Client: What is the target, and where does the binder sit?

Consultant: It is a flavodoxin from Eubacteriales, one of a family of small electron carriers. The site is a helical stretch rich in hydrophobic side chains, together with neighbouring loops.

Client: Here are the sequences, with an 80-residue minibinder as the first incumbent.

Target: MKSLIVFYSLEGHTKSIADIIRKELNCDLLELEPEKEIPKTGIRKFFWGGKSVIFNEKPSLKNQIPNLNEYDAIFIGTPIWAGKYTPAVNTFISQNKIKGKNIGFFACHGGGGAKKCFQKLEGILKDNTIIGSIDFIDSEDETERKDKVKHWLSNIVLL

Starting binder: SDLLDAIRGSEMEDISEEEEERRMAYFLLYVSRELGLPDLYNEIFREASQRPLTLDELEEFAERILRQAAAQGNNEWRIN

A model of the two together, with the target as the first chain:
Amino acid sequence: MKSLIVFYSLEGHTKSIADIIRKELNCDLLELEPEKEIPKTGIRKFFWGGKSVIFNEKPSLKNQIPNLNEYDAIFIGTPIWAGKYTPAVNTFISQNKIKGKNIGFFACHGGGGAKKCFQKLEGILKDNTIIGSIDFIDSEDETERKDKVKHWLSNIVLL
Amino acid sequence: SDLLDAIRGSEMEDISEEEEERRMAYFLLYVSRELGLPDLYNEIFREASQRPLTLDELEEFAERILRQAAAQGNNEWRIN
């Protein structure tokens, strides 16, 4: 099963998970890069990040998106902001026709919102097979994250 | 949020500075309501109704909101 990891990461938490999945599956990886990034520190991060989620913004991406028809599975990774996926992920799923794929979700958060976030993603991607979802609290150490990813992937049908 | 999606036809490229500031004021009102902070909500609403708020003013309100969220132990609004 040919897989692609697509994710956005502001502070590296989601990237850490993406790197673990990539090592386990030896698959392709696309890190989404908005043309205009929000501030990465301080009150402006809360202000601009929160606003962008509430308004469901779809920033332009620097990336060239590969031909998605070549993949059987797509793993979509996002931080959870205000119970929602991030604007960069919103752009990706809104601007690409994703159907008939096996879809896995992974997300990082500071203390909640995963169920709500995954429900929203599942609703948008309903023309696909959702093979699993997994979330991580930002405080989990690397060993816990690796073990969780390994067990999660072993339980997913990789056909 | 569904209504907001309907009005975002070209928002990625064409959002003016004035529109960004207006969206920021709306965001602060939204969070104040979600956290149950009616005094702060009313203050922001009153100030924003009289004139456009500057970025510095919007940031000051955001700091007050985050302090209240921390006092409640609410981590929902963390951006990480």

How do they meet?

Consultant: Binder helices 2 and 4 lie against target I43 to F55, while the binder's C-terminal tail reaches target W81, A82 and D138. Every structure and outcome here is a computed prediction, with no laboratory measurement behind it.

Client: What does L4F+I15V do in the binder?

Consultant: Predicted binding is unchanged. Position 4 in helix 1 and position 15 in a loop make no consistent contact with the target before or after, so the changes in size probably go unfelt.

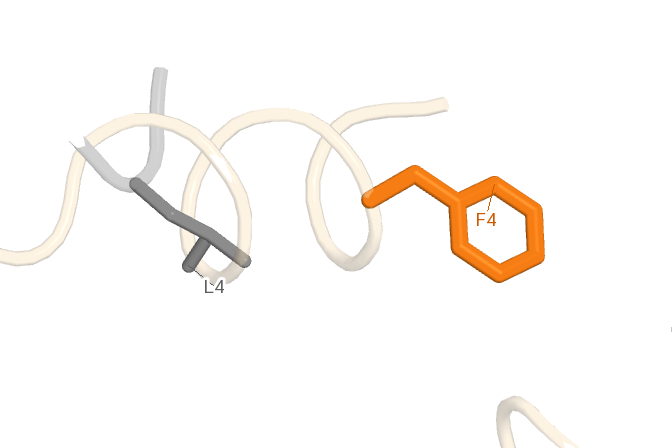
L4F with the old binder overlaid on the new pose, old side chain gray and new orange, and no target residue (blue in these close-ups) near enough to draw. Here and below, any dashes link polar atoms that lie close in one sampled model; the text counts only contacts that most of the models share.

Client: And E13A?

Consultant: Computed binding stays level. This loop glutamate only grazes target S60, and alanine gives up that touch at no apparent cost.

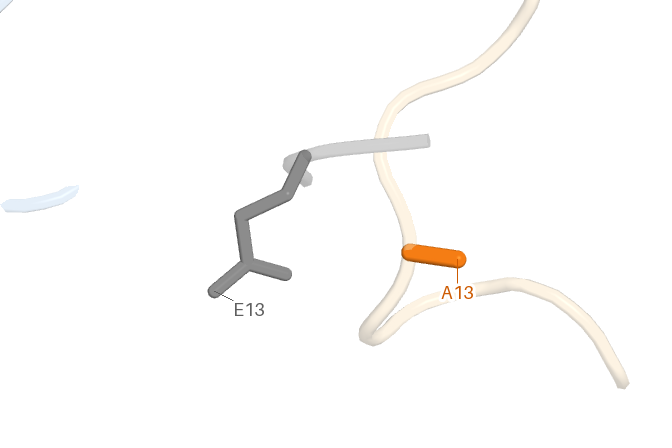
E13A with the old binder overlaid on the new pose and no target residue near enough to draw.

Client: What about E76D, in the tail?

Consultant: It is expected to make little difference. E76 forms a backbone-to-backbone hydrogen bond with target A82, whereas the shorter aspartate merely brushes that residue. Binder F27 also loses target F47, yet neither loss shows in the outcome.

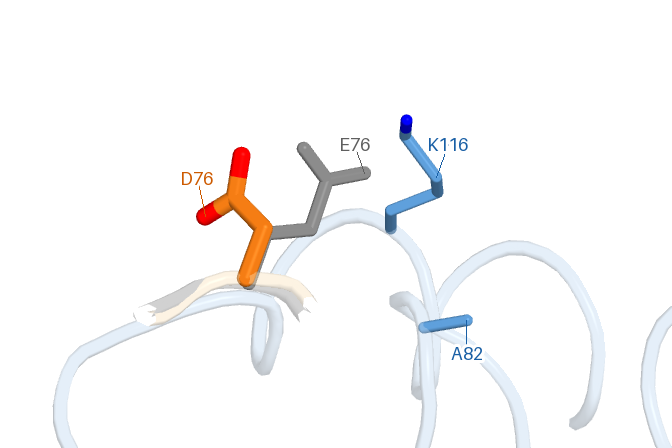
E76D with target A82 and K116.

Client: How does D5T+R8V fare?

Consultant: Predicted binding holds steady. Both edits remove charges from helix 1, where position 5 stays clear of the target and position 8 gives up a faint touch on target N56. Binder L55 gains contact with target F47, with no evident benefit.

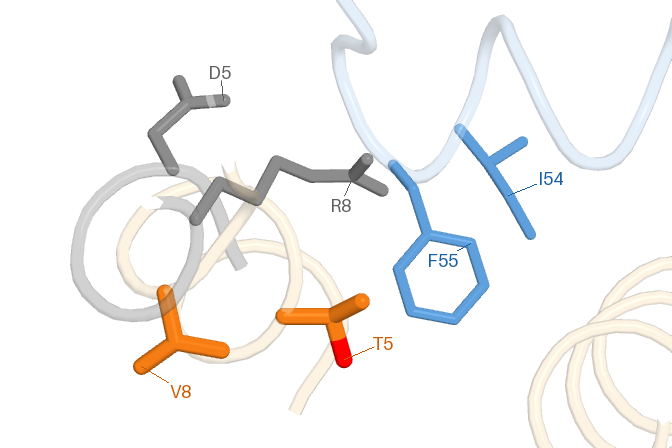
R8V and D5T with target I54 and F55, the old binder overlaid on the new pose.

Client: What happens with F27D+E59Y?

Consultant: Predicted binding is greatly reduced. In the incumbent, F27 on helix 2 nestles among target F46, F47, G50, K51 and I54, while E59 on helix 4 lies against target I43 and F47 and forms a salt bridge with R44. The mutant cannot be placed reliably, so its contacts are unknown. Putting a charge in a hydrophobic patch and removing a salt bridge could each be costly.

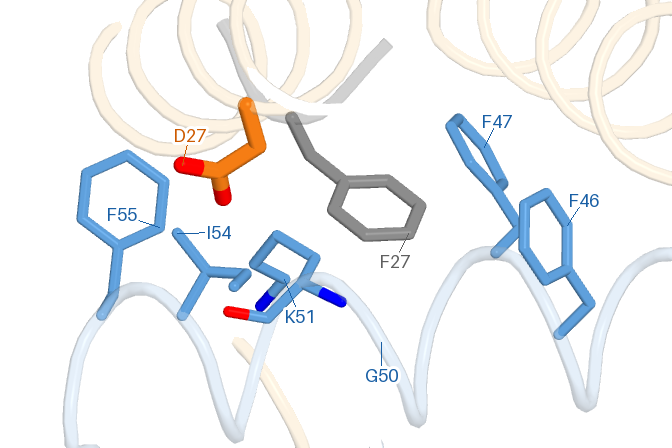
F27D laid onto the earlier design's pose, with target F46, F47, G50, K51, I54 and F55.

Client: And D5V alone?

Consultant: It is an equally good predicted binder. Neither aspartate nor valine engages the target from this spot in helix 1, so the starting design remains the incumbent.

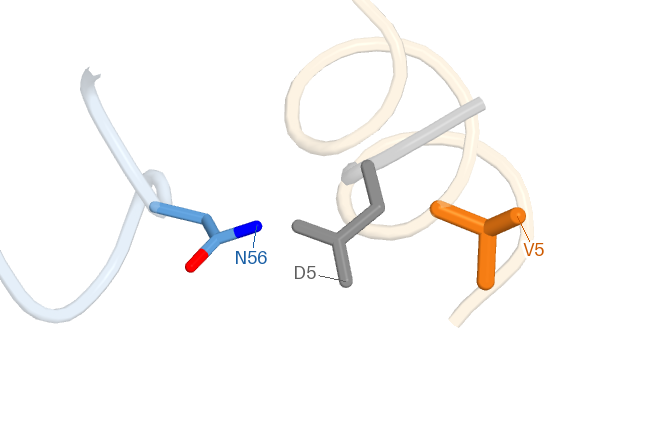
D5V with target N56.

Client: What does R8L+E13S give?

Consultant: Computed binding hardly moves. Position 8 trades a glancing contact with target N56 for one with F55, and serine 13 drops the light touch on target S60. Both appear too peripheral here to matter.

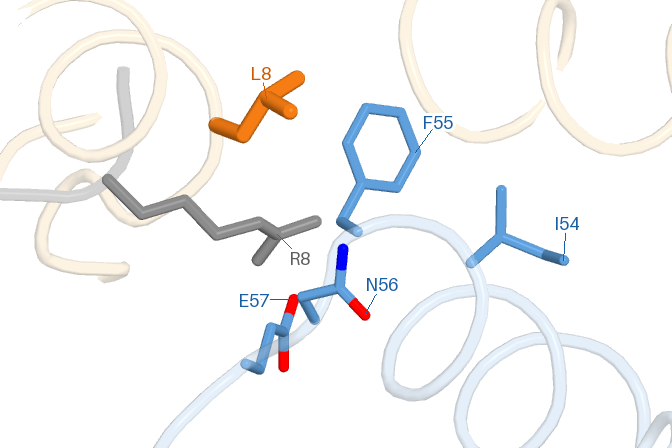
R8L with target I54, F55, N56 and E57.

Client: How about I79V+N80H, at the tip of the tail?

Consultant: That mutant is a poorer predicted binder. Valine keeps isoleucine's backbone hydrogen bond to target K45 and its contacts with K45, F46, G49 and W81. Histidine keeps asparagine's hydrogen bonds to target W81 and D138, adds one to the G110 backbone, and leans on H109 and D138. These contacts do not explain the decline, though valine may fill its space less well.

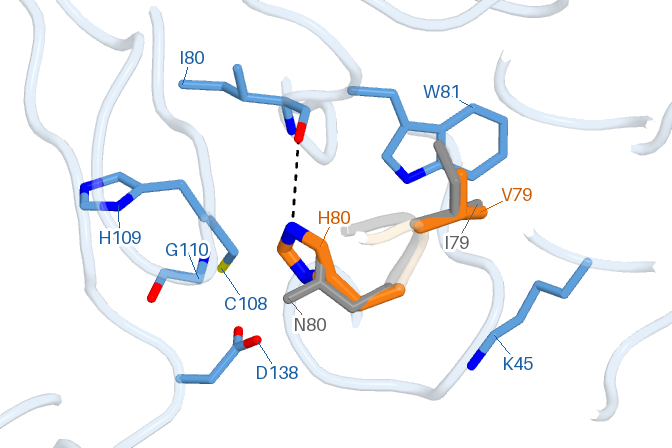
I79V and N80H with target K45, W81, H109, G110 and D138 among the residues drawn.

Client: What of R8K+E76Y?

Consultant: Predicted binding is greatly improved, and this becomes the incumbent. Where E76 offered a backbone hydrogen bond to target A82, tyrosine lies across target A82, G83, G112 and G113 and hydrogen bonds to the G83 backbone. Glycines leave backbone exposed, which suits a flat ring. Binder L28 also gains target F46 and binder L55 gains target R44, while binder W77 leaves target I54. K8 has no regular partner in this pose, so tyrosine is the likelier cause, though it is not tested alone.

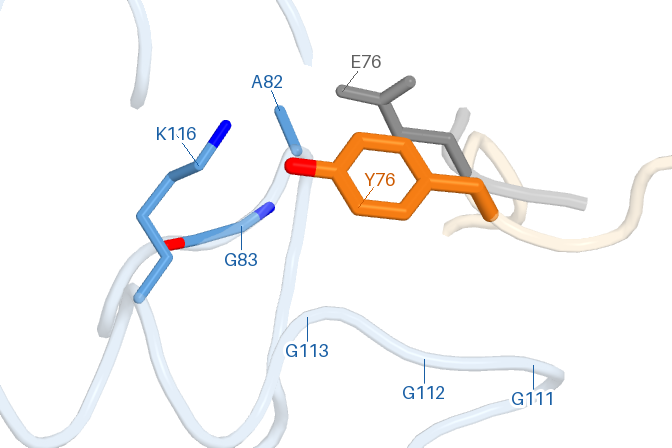
E76Y with target A82, G83, G111, G112, G113 and K116.

Client: And N75H, next door?

Consultant: Computed binding goes up, so the edit joins the incumbent. Asparagine only skims target G110 and G111, whereas histidine rests against G110. A ring plausibly covers this glycine-rich loop better than a small amide does.

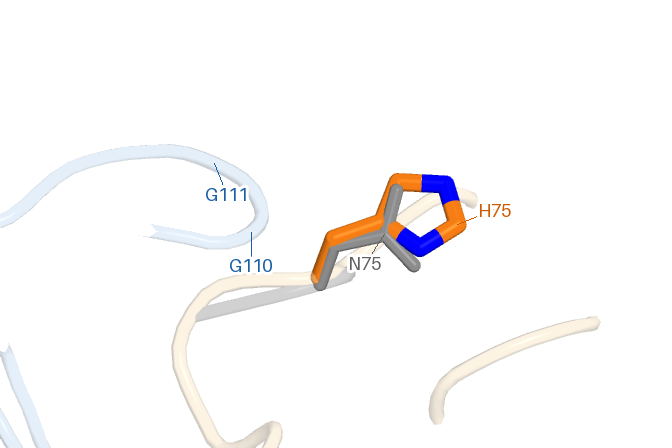
N75H with target G110 and G111.

Client: What does L58M+E59R do in helix 4?

Consultant: It is expected to hurt badly. L58 sits against target F47, which methionine scarcely reaches. E59 contacts target I43, R44 and F47, but arginine retains only I43 and replaces the salt bridge with a positive charge near R44. Binder L28 and V31 also lose target F46. The charge reversal is a natural suspect, but either edit could contribute.

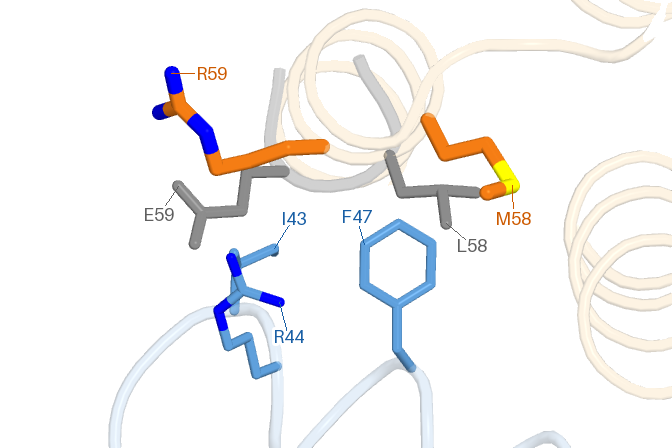
E59R and L58M with target I43, R44 and F47.

Client: And E63M+N80L?

Consultant: Computed binding goes down sharply. Position 63 in helix 4 touches target I43 either way. Leucine 80 lies against target K45, F46 and W81, giving up asparagine's hydrogen bonds to W81 and D138. The binder shifts, with its L28 and I65 leaving target F46 and its Y76 leaving target A82. Losing a polar anchor may be responsible, although E63M cannot be cleared.

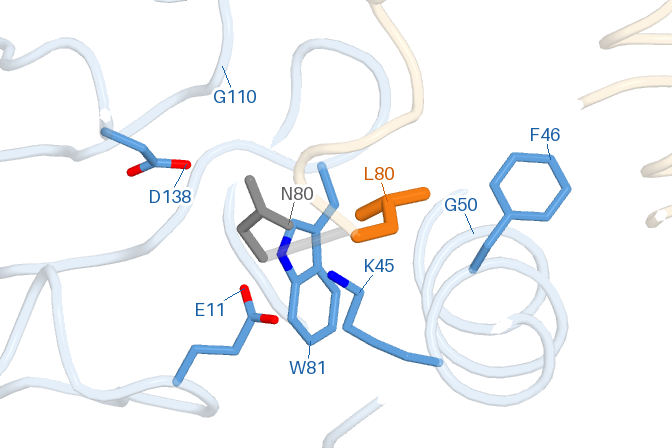
N80L with target K45, F46, W81 and D138 among the residues drawn.

Client: What about A62T?

Consultant: This is a much poorer predicted binder. From helix 4, threonine meets target I43, F46 and F47 just as alanine does, but binder L28 loses F46. A new hydrogen bond from binder Y76 to the target A82 backbone does not compensate. The space is probably too tight for a branched side chain.

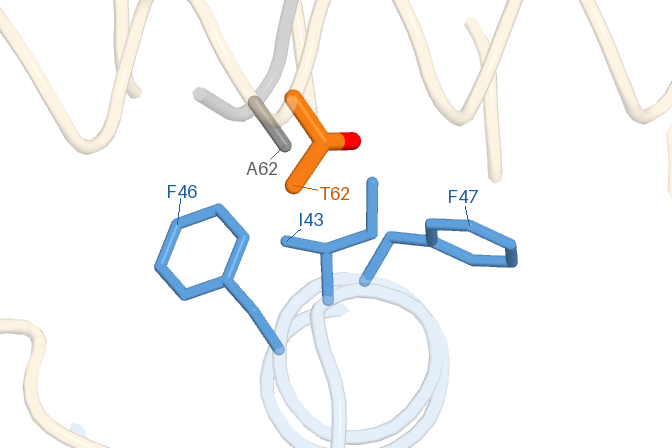
A62T with target I43, F46 and F47.

Client: How does I79D come out?

Consultant: Predicted binding is strongly reduced. Isoleucine tucks among target K45, F46, G49 and W81, with a backbone hydrogen bond to K45, and aspartate keeps none of this. The binder moves, and its L28 and I65 come off target F46. This largely nonpolar niche seems to reject a carboxylate despite the nearby lysine.

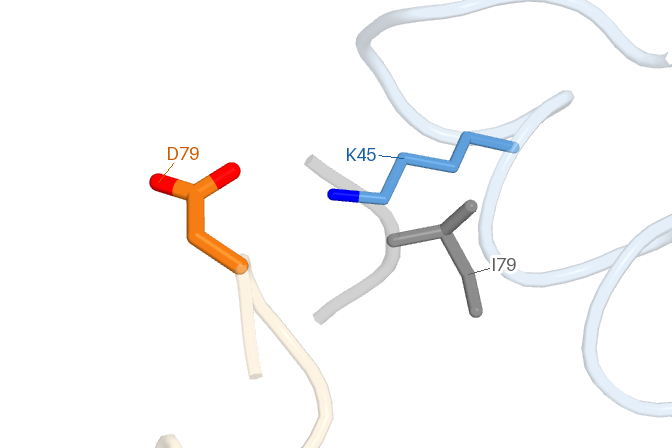
I79D with target K45, the old binder overlaid on the new pose.

Client: And K8D+L66M?

Consultant: Computed binding goes down. In the current incumbent's pose K8 does reach target F55, whereas aspartate only brushes target K58. In helix 4, methionine 66 keeps leucine's contacts with target I43 and F46. The lost F55 contact or a less snug methionine might account for it.

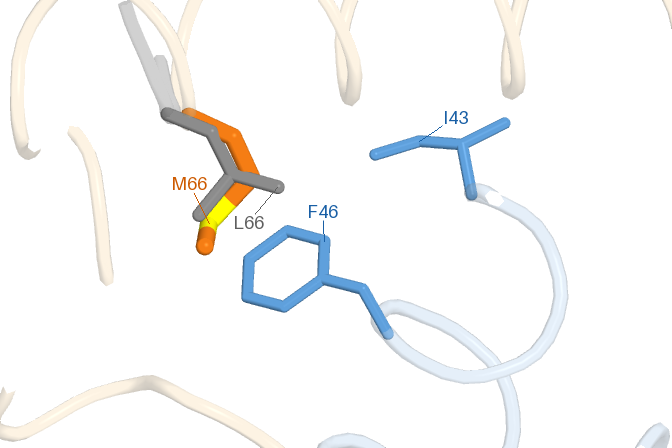
L66M with target I43 and F46.

Client: What follows from K8A+Y76T?

Consultant: The pair is expected to hurt a great deal. Alanine 8 lets go of target F55. Threonine 76 just grazes target A82, losing tyrosine's cover of G83, G112 and G113 and its hydrogen bond to G83. Binder L28 and V31 also leave target F46. This fits an important role for the ring, though again position 8 changes with it.

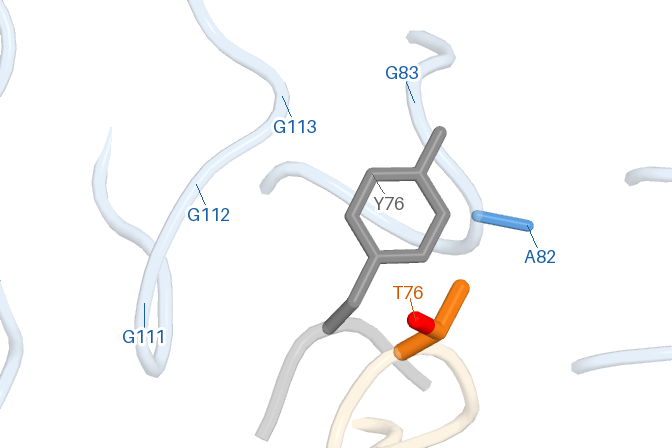
Y76T with target A82, G83, G111, G112 and G113.

Client: And K8Y+L58Q?

Consultant: Predicted binding is far weaker. Tyrosine 8 loses lysine's contact with target F55, and glutamine 58 makes only slight contact with target F47. Binder L28 and V31 lose target F46, as they do in the L58M mutant. That suggests leucine helps seat the helices on these phenylalanines, but neither replacement is tested alone.

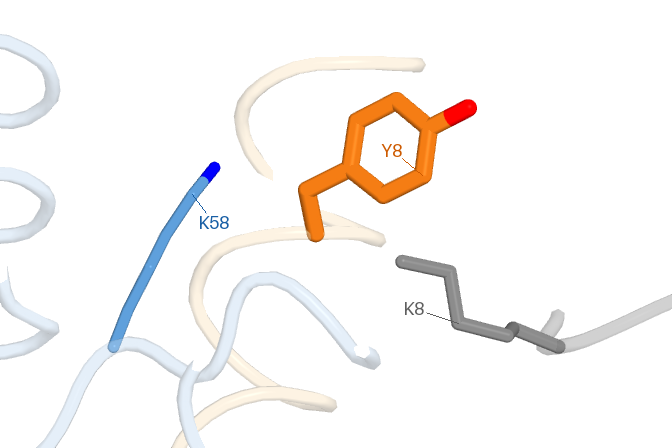
K8Y with target K58, the old binder overlaid on the new pose.

Client: What does M12P+A62S do?

Consultant: The mutant is a better predicted binder and takes over as the incumbent. Loop position 12 stays off the target. Serine 62 keeps target I43 and F46 but loses F47, and binder L66 loses target I43, so the contacts do not explain the gain. Proline may stiffen the loop, or the small, unbranched serine may fit where threonine does not.

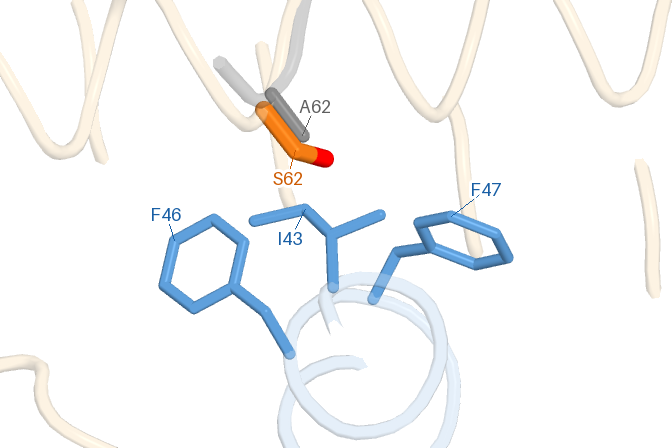
A62S with target I43, F46 and F47.

Client: And I15A+I79V?

Consultant: Predicted binding is reduced, so the incumbent stands. Alanine 15 sheds a marginal contact with target E57. Valine 79 keeps target K45, F46, G49 and W81 and even adds a backbone hydrogen bond to K45 that this incumbent lacks. Contacts give no clear reason, but both mutants containing I79V decline, hinting that isoleucine's extra carbon matters.

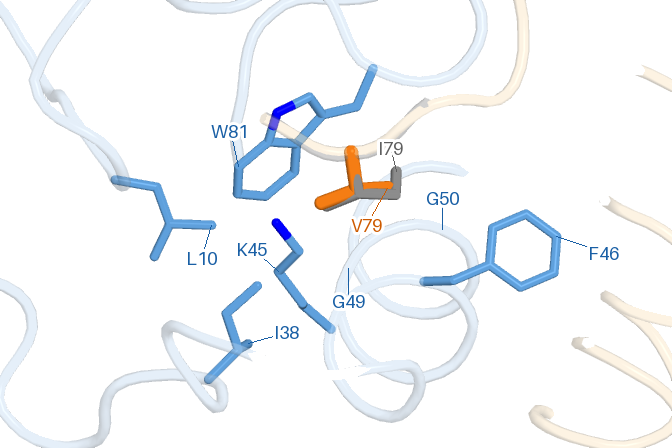
I79V with target K45, F46, G49 and W81 among the residues drawn.

Client: Which design is best overall?

Consultant: The one carrying R8K+M12P+A62S+N75H+E76Y. It is a far better predicted binder than the start, and its interface is modelled with confidence.

Final binder: SDLLDAIKGSEPEDISEEEEERRMAYFLLYVSRELGLPDLYNEIFREASQRPLTLDELEEFSERILRQAAAQGNHYWRIN

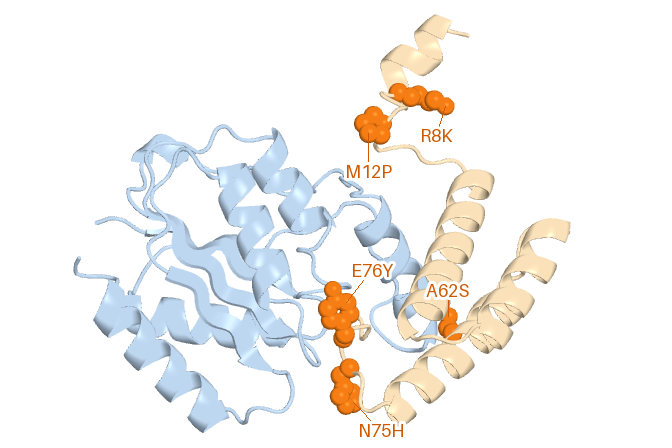
The final complex, target pale blue and binder pale orange, with side chains that differ from the start as orange spheres.

Client: So what does this target want from a binder?

Consultant: The predictions favor hydrophobic cover for target I43, F46, F47, W48, I54 and F55. Binder F27 is central, with M24, Y26, L28, Y30, V31, L55, L58, I65 and L66 around it. Position 62 suits a small, unbranched side chain, alanine or serine. At the edges, binder E59 pairs with target R44, binder E20 with target K51, and binder R23 with target E57, though the last two pairs are untested.

In the tail, they favor rings against the target's glycine-rich loops, with histidine at 75 and tyrosine at 76. They also favor isoleucine at 79, between target F46 and W81, and asparagine at 80, hydrogen bonding to target W81 and D138.

The clearest things to avoid are threonine at 62 and aspartate at 79, each of which sharply lowers computed binding by itself. Paired edits also warn against a charge at 27, losing the acid at 59, replacing leucine 58 or asparagine 80, and shrinking tyrosine 76 or isoleucine 79. Binder positions 4, 5 and 13 appear tolerant, with little predicted binding to gain or lose from the changes tried there.